User: A phenylalanine on a surface loop, beside a helix bearing leucine, isoleucine and glutamates, marks this site on the esterase YqiA from Shewanellaceae.

The target is: MLLYIHGFNSSPQSDKARVTAEYLRTHYPQLAFFQPQLPSSPIAAIALLEEICVEAIAEGESLAFIGSSLGGYYSSYLAERFGGLAVLVNPAIKPFELFEQFVGPQYNPYTDEHYHLSINDKADIAKYDTKVINHPERFLVLLQTGDEVLDYRQALHKYHHCALYCQPGGDHSFVGYQQHLTKICQFLKLD

The starting 64-residue minibinder is: EKKKPFNPETDDLDDLDFTEIGAERAPKRFIKRFFKRKLKRLARENPGLSAEELKELYYEELRR

Folding the sequences together gives this model.
Amino acid sequence: MLLYIHGFNSSPQSDKARVTAEYLRTHYPQLAFFQPQLPSSPIAAIALLEEICVEAIAEGESLAFIGSSLGGYYSSYLAERFGGLAVLVNPAIKPFELFEQFVGPQYNPYTDEHYHLSINDKADIAKYDTKVINHPERFLVLLQTGDEVLDYRQALHKYHHCALYCQPGGDHSFVGYQQHLTKICQFLKLD
Amino acid sequence: EKKKPFNPETDDLDDLDFTEIGAERAPKRFIKRFFKRKLKRLARENPGLSAEELKELYYEELRR
Repeated sequence: MLLYIHGFNSSPQSDKARVTAEYLRTHYPQLAFFQPQLPSSPIAAIALLEEICVEAIAEGESLAFIGSSLGGYYSSYLAERFGGLAVLVNPAIKPFELFEQFVGPQYNPYTDEHYHLSINDKADIAKYDTKVINHPERFLVLLQTGDEVLDYRQALHKYHHCALYCQPGGDHSFVGYQQHLTKICQFLKLD
Repeated sequence: EKKKPFNPETDDLDDLDFTEIGAERAPKRFIKRFFKRKLKRLARENPGLSAEELKELYYEELRR
């Protein structure tokens, strides 16, 4: 089962999520694919993802991941804990350090939800930091140096032993993402 | 039209649409177990609701 894990204030309805689903529907129509809507609370989001992984393994499913931004942070933890190959797209590295900027009122434009991010969410999400990558062969990391939200150099340092594609320019949304779907699926061994 | 209350001990989820939460292409056995467990909890907390109403409550929890 391939999991698409969306980022902060995002949804399975995001452009990257929809383009991924369409590509897989066309090229891998028999592939088991799940793109869960995550709760806005980061601790609730990772708890849901753990339940999905545990239940999938109990059903005999193999796991693979595509994670964007905060979803990349989650995917790194999940792939290290549960196994499987993961593609990380402009992944967050230390989102708990950025949460101070986001404490307070938040808005998800895909779900139309207004909610509050607290300082307690920082400490809770920090517990899932994969400080050491024990299985670097599981990861393909896609970066754009023009990412205005995340410092791409943090990902270069954390994932330096992994397969990396670092593109000059672009932005946090990963401009031209759809052009990489063939390579993403090849890395994930979906062929 | 009045919807039938969901009975978590006897009813299944075969007729529910989970497209909004991205489960359309997930394995059916996985979907049945995972979401049946989630809706079973909600049914116990909110007796008398239909499966569709409980699914809407689950979506509300995700949006919080």

Advisor: All structures and outcomes here are computed predictions, with no experimental measurement behind them. Each round makes replacements in the running best and is compared with it.

User: Round 1 changes the binder's A to S at position 26 and R to N at 33. Loop residue A26 touches target F34 and pairs backbones with F33; R33, in the first helix, forms a salt bridge with target E59. What happens?

Advisor: It ranks worse, with no reliable placement on the target. Losing the charge pair may matter, but either replacement could be responsible.

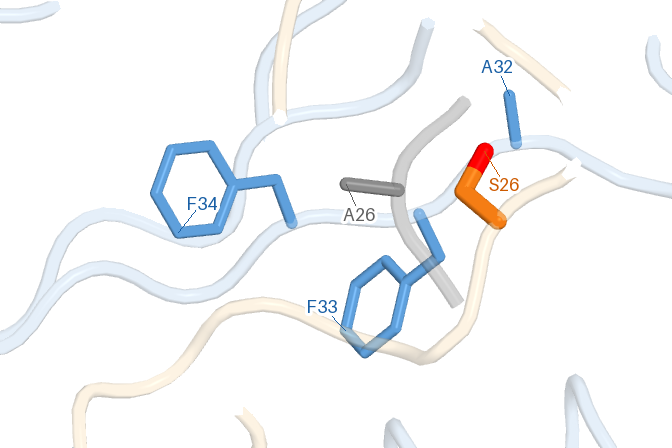
A to S at position 26, overlaid on the earlier pose near target A32, F33 and F34, with the old side chain gray, the new orange and the target blue. Only one of the repeated predictions is pictured each time, with dashes for its possible hydrogen bonds; the text counts only contacts that most of the models share.

User: What about R to K at position 63, in the tail, where arginine rests against target E113?

Advisor: The modelled interface improves, making this the running best. Lysine keeps that contact, touches target T111 and hydrogen-bonds to its backbone. Its smaller charged tip probably fits more easily.

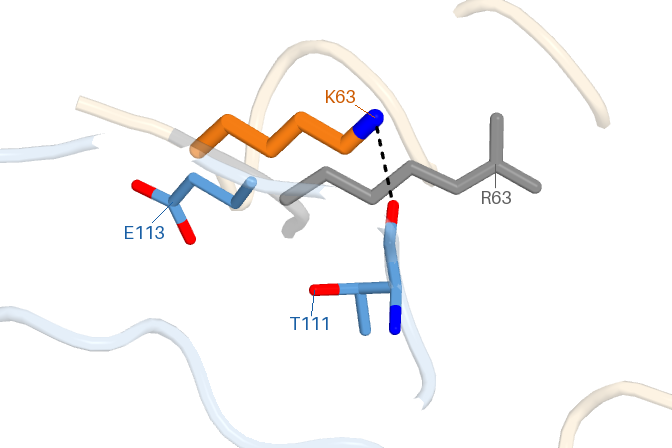
R to K at position 63, with target T111 and E113.

User: Next are A to I at position 26, beside target F33 and F34, and Y to E at 59, where the second helix touches target Q37.

Advisor: This is a poorer predicted binder. Isoleucine reaches target M1, A32 and F34 but loses the backbone bond, and glutamate finds no lasting partner. Binder P27 and K63 also lose contacts, so the bulkier loop may disturb the fit.

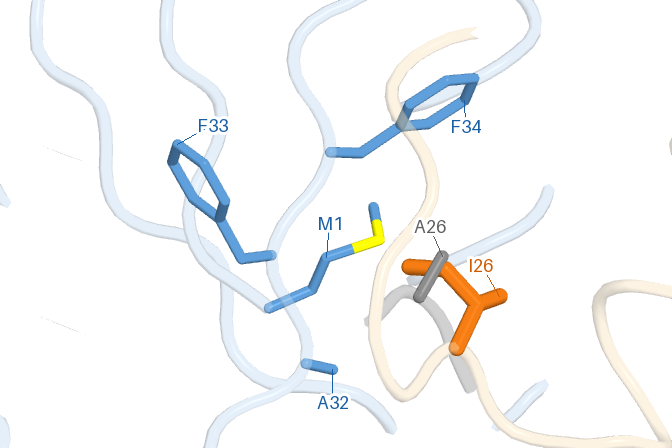
A to I at position 26, with target M1, A32, F33 and F34.

User: Round 4 has I to M at position 21, K to R at 38 and K to R at 63. I21 grazes the target's F34–Q37 loop, K38 pairs with target E51, and K63 bonds to target T111.

Advisor: It ranks worse. Positions 21 and 38 behave as before, while arginine at 63 loses T111. That reversal of round 2 is the likeliest cause.

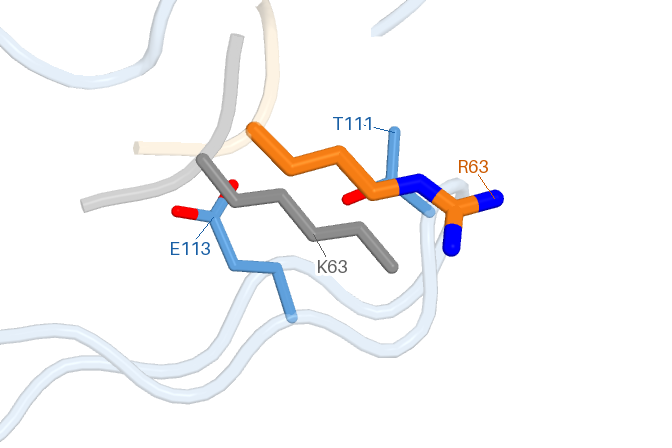
K to R at position 63, with target T111 and E113.

User: And R to W at position 25 with P to T at 27? R25 hydrogen-bonds to the target backbone at Y28, P29, L31 and F33; P27 lies against target M1, A32 and E61.

Advisor: The design ranks far worse and has no dependable pose. Tryptophan cannot reproduce arginine's fan of hydrogen bonds, and threonine lacks proline's rigidity; either could unsettle the loop.

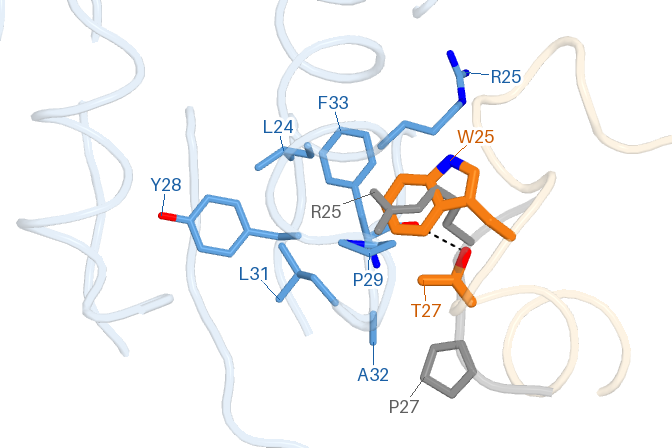
R to W at position 25 and P to T at 27, near target Y28, P29, L31, A32 and F33.

User: Round 6 takes K to N at position 28, which has no regular partner, and F to W at 34, which sits on target L48, E51, I52 and E55.

Advisor: A better predicted binder results, and both replacements carry forward. N28 touches target A32, and W34 meets target F34, L48 and I52, plausibly covering that hydrophobic patch more fully. The binder's loop also trades backbone bonds at 22, 25 and 26 for new ones at 20 and 21, so the credit cannot be assigned.

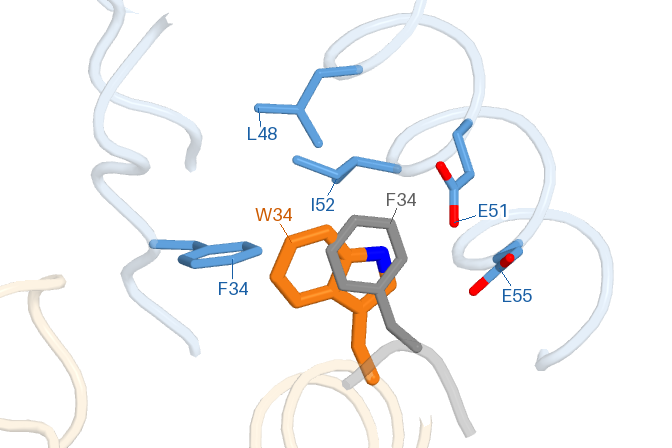
F to W at position 34, with target F34, L48, E51, I52 and E55.

User: How about G to N at position 22 and R to K at 25? G22 only brushes target F33 and Q35, and R25 now lacks a stable contact.

Advisor: The modelled interface deteriorates sharply. N22 bonds to the backbone of target F33 and touches F34, while K25 stays unengaged. However, binder I21 loses its bond to target Q35, and R64 its bonds to S40, suggesting costs beyond the replaced positions.

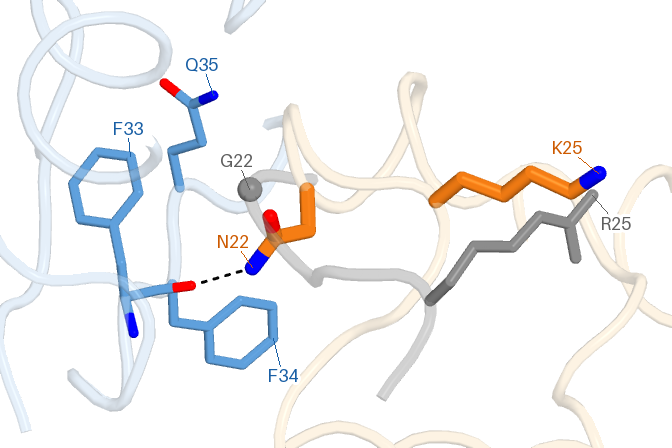
G to N at position 22 and R to K at 25, near target F33, F34 and Q35.

User: Round 8 is R to P at position 64. This terminal arginine hydrogen-bonds to target S40, E113 and H116, touches S41 and Y115, and pairs with D121.

Advisor: That ranks worse. Proline keeps only Y115, and the backbone bonds at binder 20 and 21 disappear. It probably lacks the reach, charge and hydrogen-bond donors this polar patch suits.

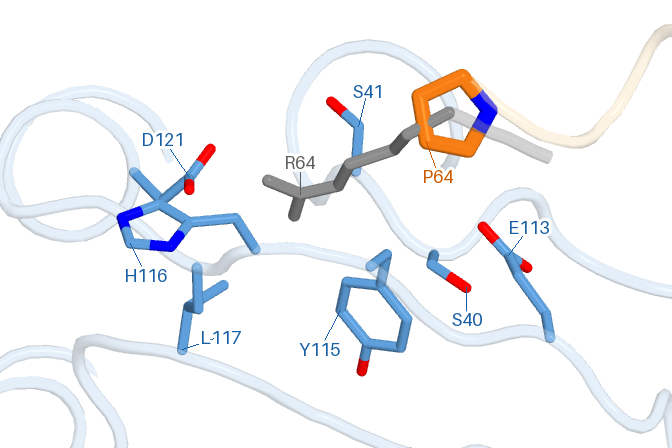
R to P at position 64, with target S40, S41, E113, Y115, H116 and D121.

User: Suppose that arginine gives way instead to methionine, R to M at position 64, alongside F to N at 30. F30 nestles among target M1, F34, I52, E55, A56 and E59.

Advisor: It is a much poorer predicted binder, with no settled position. A hydrophobic contact turns polar and a charged one turns neutral, so both are suspects.

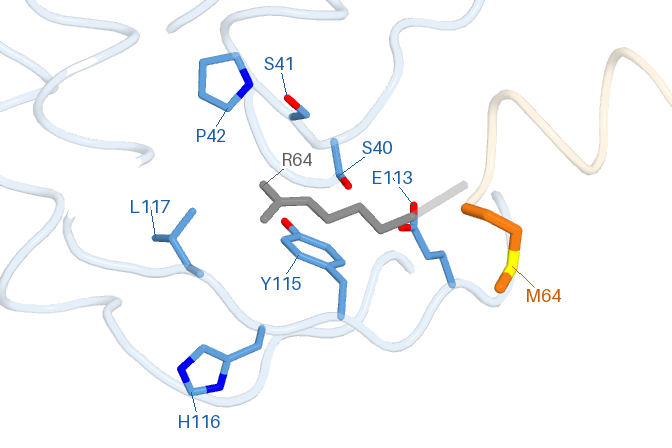
R to M at position 64, overlaid on the earlier pose near target S40, S41, E113, Y115 and H116.

User: What does F to L at position 30 do alone, in that same pocket?

Advisor: It ranks far worse, and the binder cannot be placed with confidence. Leucine is hydrophobic too, so the pocket seems to need the ring's size or flat shape.

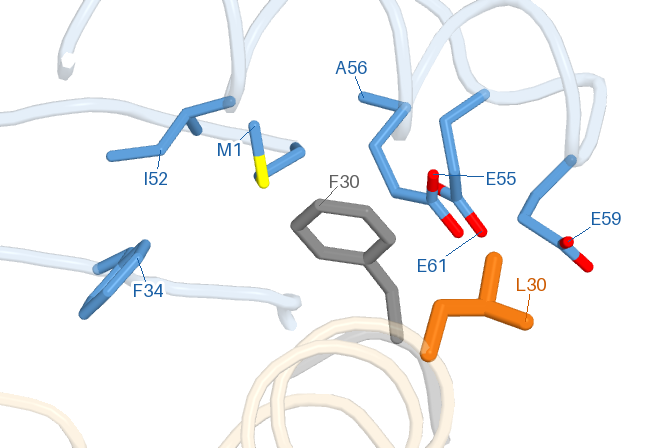
F to L at position 30, with target M1, F34, I52, E55 and A56.

User: Round 11 combines I to F at position 21, N to E at 28 and K to R at 63. I21 touches target F34 and pairs backbones with Q35, N28 meets target A32, and K63 holds target T111.

Advisor: The modelled interface deteriorates badly, leaving the pose uncertain. Arginine at 63 is already disfavored; a bulky ring and a new negative charge in the loop may add to the cost.

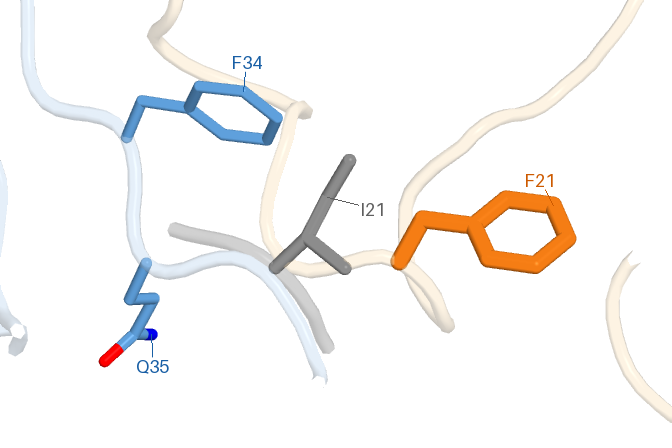
I to F at position 21, with target F34 and Q35.

User: Now take I to R at position 21, K to P at 38 and K to L at 63, whose partners include target Q35, E51 and T111 respectively.

Advisor: This ranks far worse, with no clear docking arrangement. Proline removes a salt bridge and may distort the helix, while leucine cannot make lysine's side-chain hydrogen bond. Their effects cannot be separated from the arginine's.

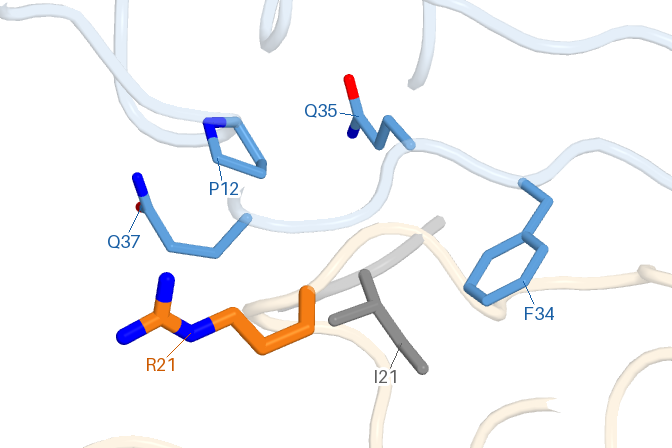
I to R at position 21, overlaid on the earlier pose near target P12, F34, Q35 and Q37.

User: What of E to W at position 24, which pairs with target R25, plus F to S at 30, in the pocket by target F34?

Advisor: Predicted binding is far poorer, and no trustworthy pose emerges. Losing the ring could suffice, as in round 10, though a salt bridge goes too.

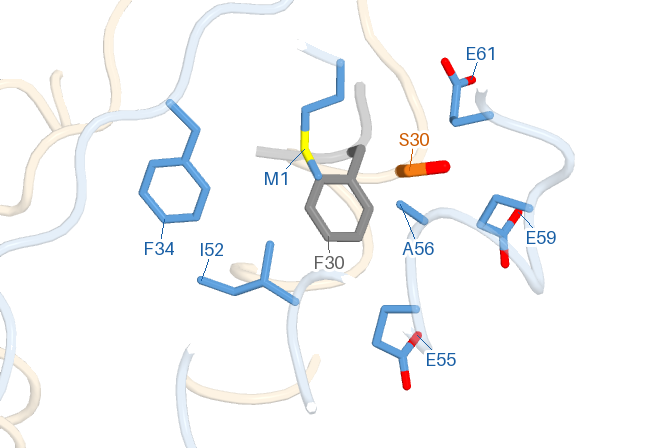
F to S at position 30, with target M1, F34, I52, E55 and A56.

User: Round 14 brings F to M at position 30, R to Q at 33 and Y to P at 59. The old residues meet the target's pocket, E59 and Q37 respectively.

Advisor: It ranks far worse, its placement unresolved. Flexible methionine may substitute poorly for the ring, but a lost charge and a proline in the second helix confound that reading.

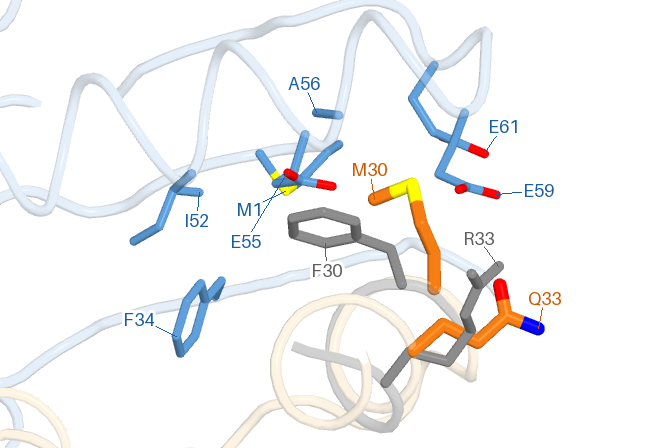
F to M at position 30 and R to Q at 33, with target M1, F34, I52, E55 and E59.

User: Then come I to L at position 21, G to N at 22 and Y to L at 59. I21 bonds to target Q35, G22 skims target F33 and Q35, and Y59 touches target Q37.

Advisor: The modelled interface improves, and all three enter the running best. L21 only grazes Q35 and L59 has no persistent contact, but N22 hydrogen-bonds to the backbone of F33 and Q35 and touches F34. Binder I31 gains target A32 and F33. Asparagine may take over securing the loop, though round 7 shows that its presence guarantees nothing.

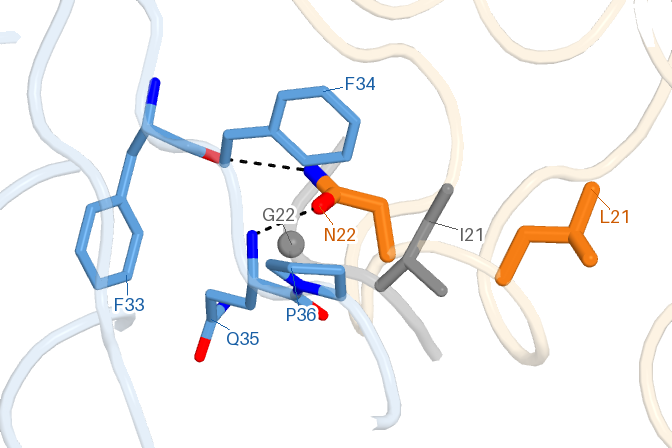
G to N at position 22 and I to L at 21, with the old binder overlaid on the new pose near target F33, F34, Q35 and P36.

User: On this design, what about F to S at position 30 alone? The ring now touches target M1, F34, E55, A56, E59 and E61.

Advisor: The result is a far poorer predicted binder. Serine hydrogen-bonds to target E61, but the binder shifts and N22 loses its hold on F34 and Q35. A polar bond apparently cannot make up for an emptied pocket.

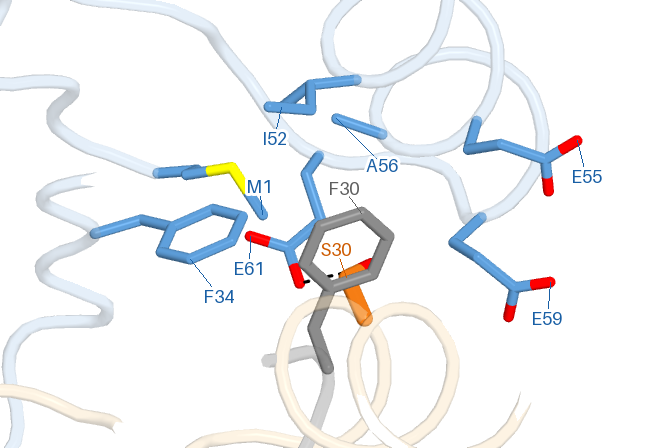
F to S at position 30, with target M1, F34, E55, A56, E59 and E61.

User: And R to Y at position 37 with Y to R at 58? R37 forms a salt bridge with target E55, and Y58 lightly touches target L48.

Advisor: It ranks far worse, without a convincing pose. Removing a positive charge facing the acidic helix may hurt, as may putting one near leucine.

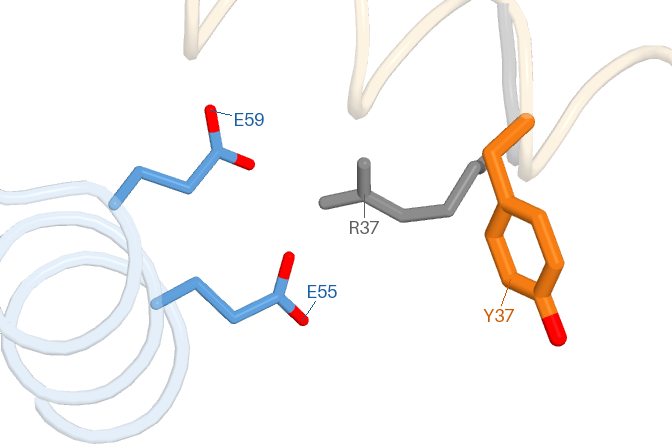
R to Y at position 37, overlaid on the earlier pose near target E55 and E59.

User: Which design is best overall, and what does this target want?

Advisor: The round 15 design ranks far better than the start, with a confidently modelled interface. It carries L21, N22, N28, W34, L59 and K63.

Its sequence is: EKKKPFNPETDDLDDLDFTELNAERAPNRFIKRWFKRKLKRLARENPGLSAEELKELYLEELKR

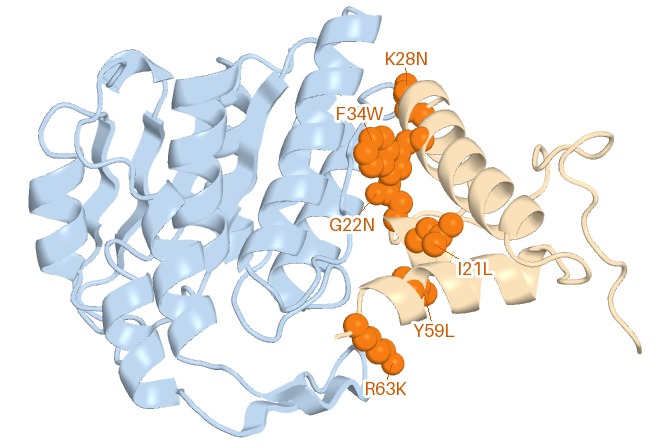
The final complex, with the target pale blue, the binder pale orange and side chains differing from the start as orange spheres.

The predictions favor aromatic packing around target F34. Phenylalanine at binder position 30 has the clearest support, with W34 over target L48 and I52, and I31 and F35 alongside. They also favor positive residues at 33, 37 and 38, facing target E59, E55 and E51, although these are never tested singly. In the loop, N22 bonds to the target backbone in the company of L21 and L59. The tail suits lysine at 63, for target T111, and arginine at 64, for target S40, H116 and D121.

The predictions argue against smaller or nonaromatic residues at 30, arginine at 63 and proline at 64. Less certainly, they discourage helix prolines and removing the charges that face the target's glutamates.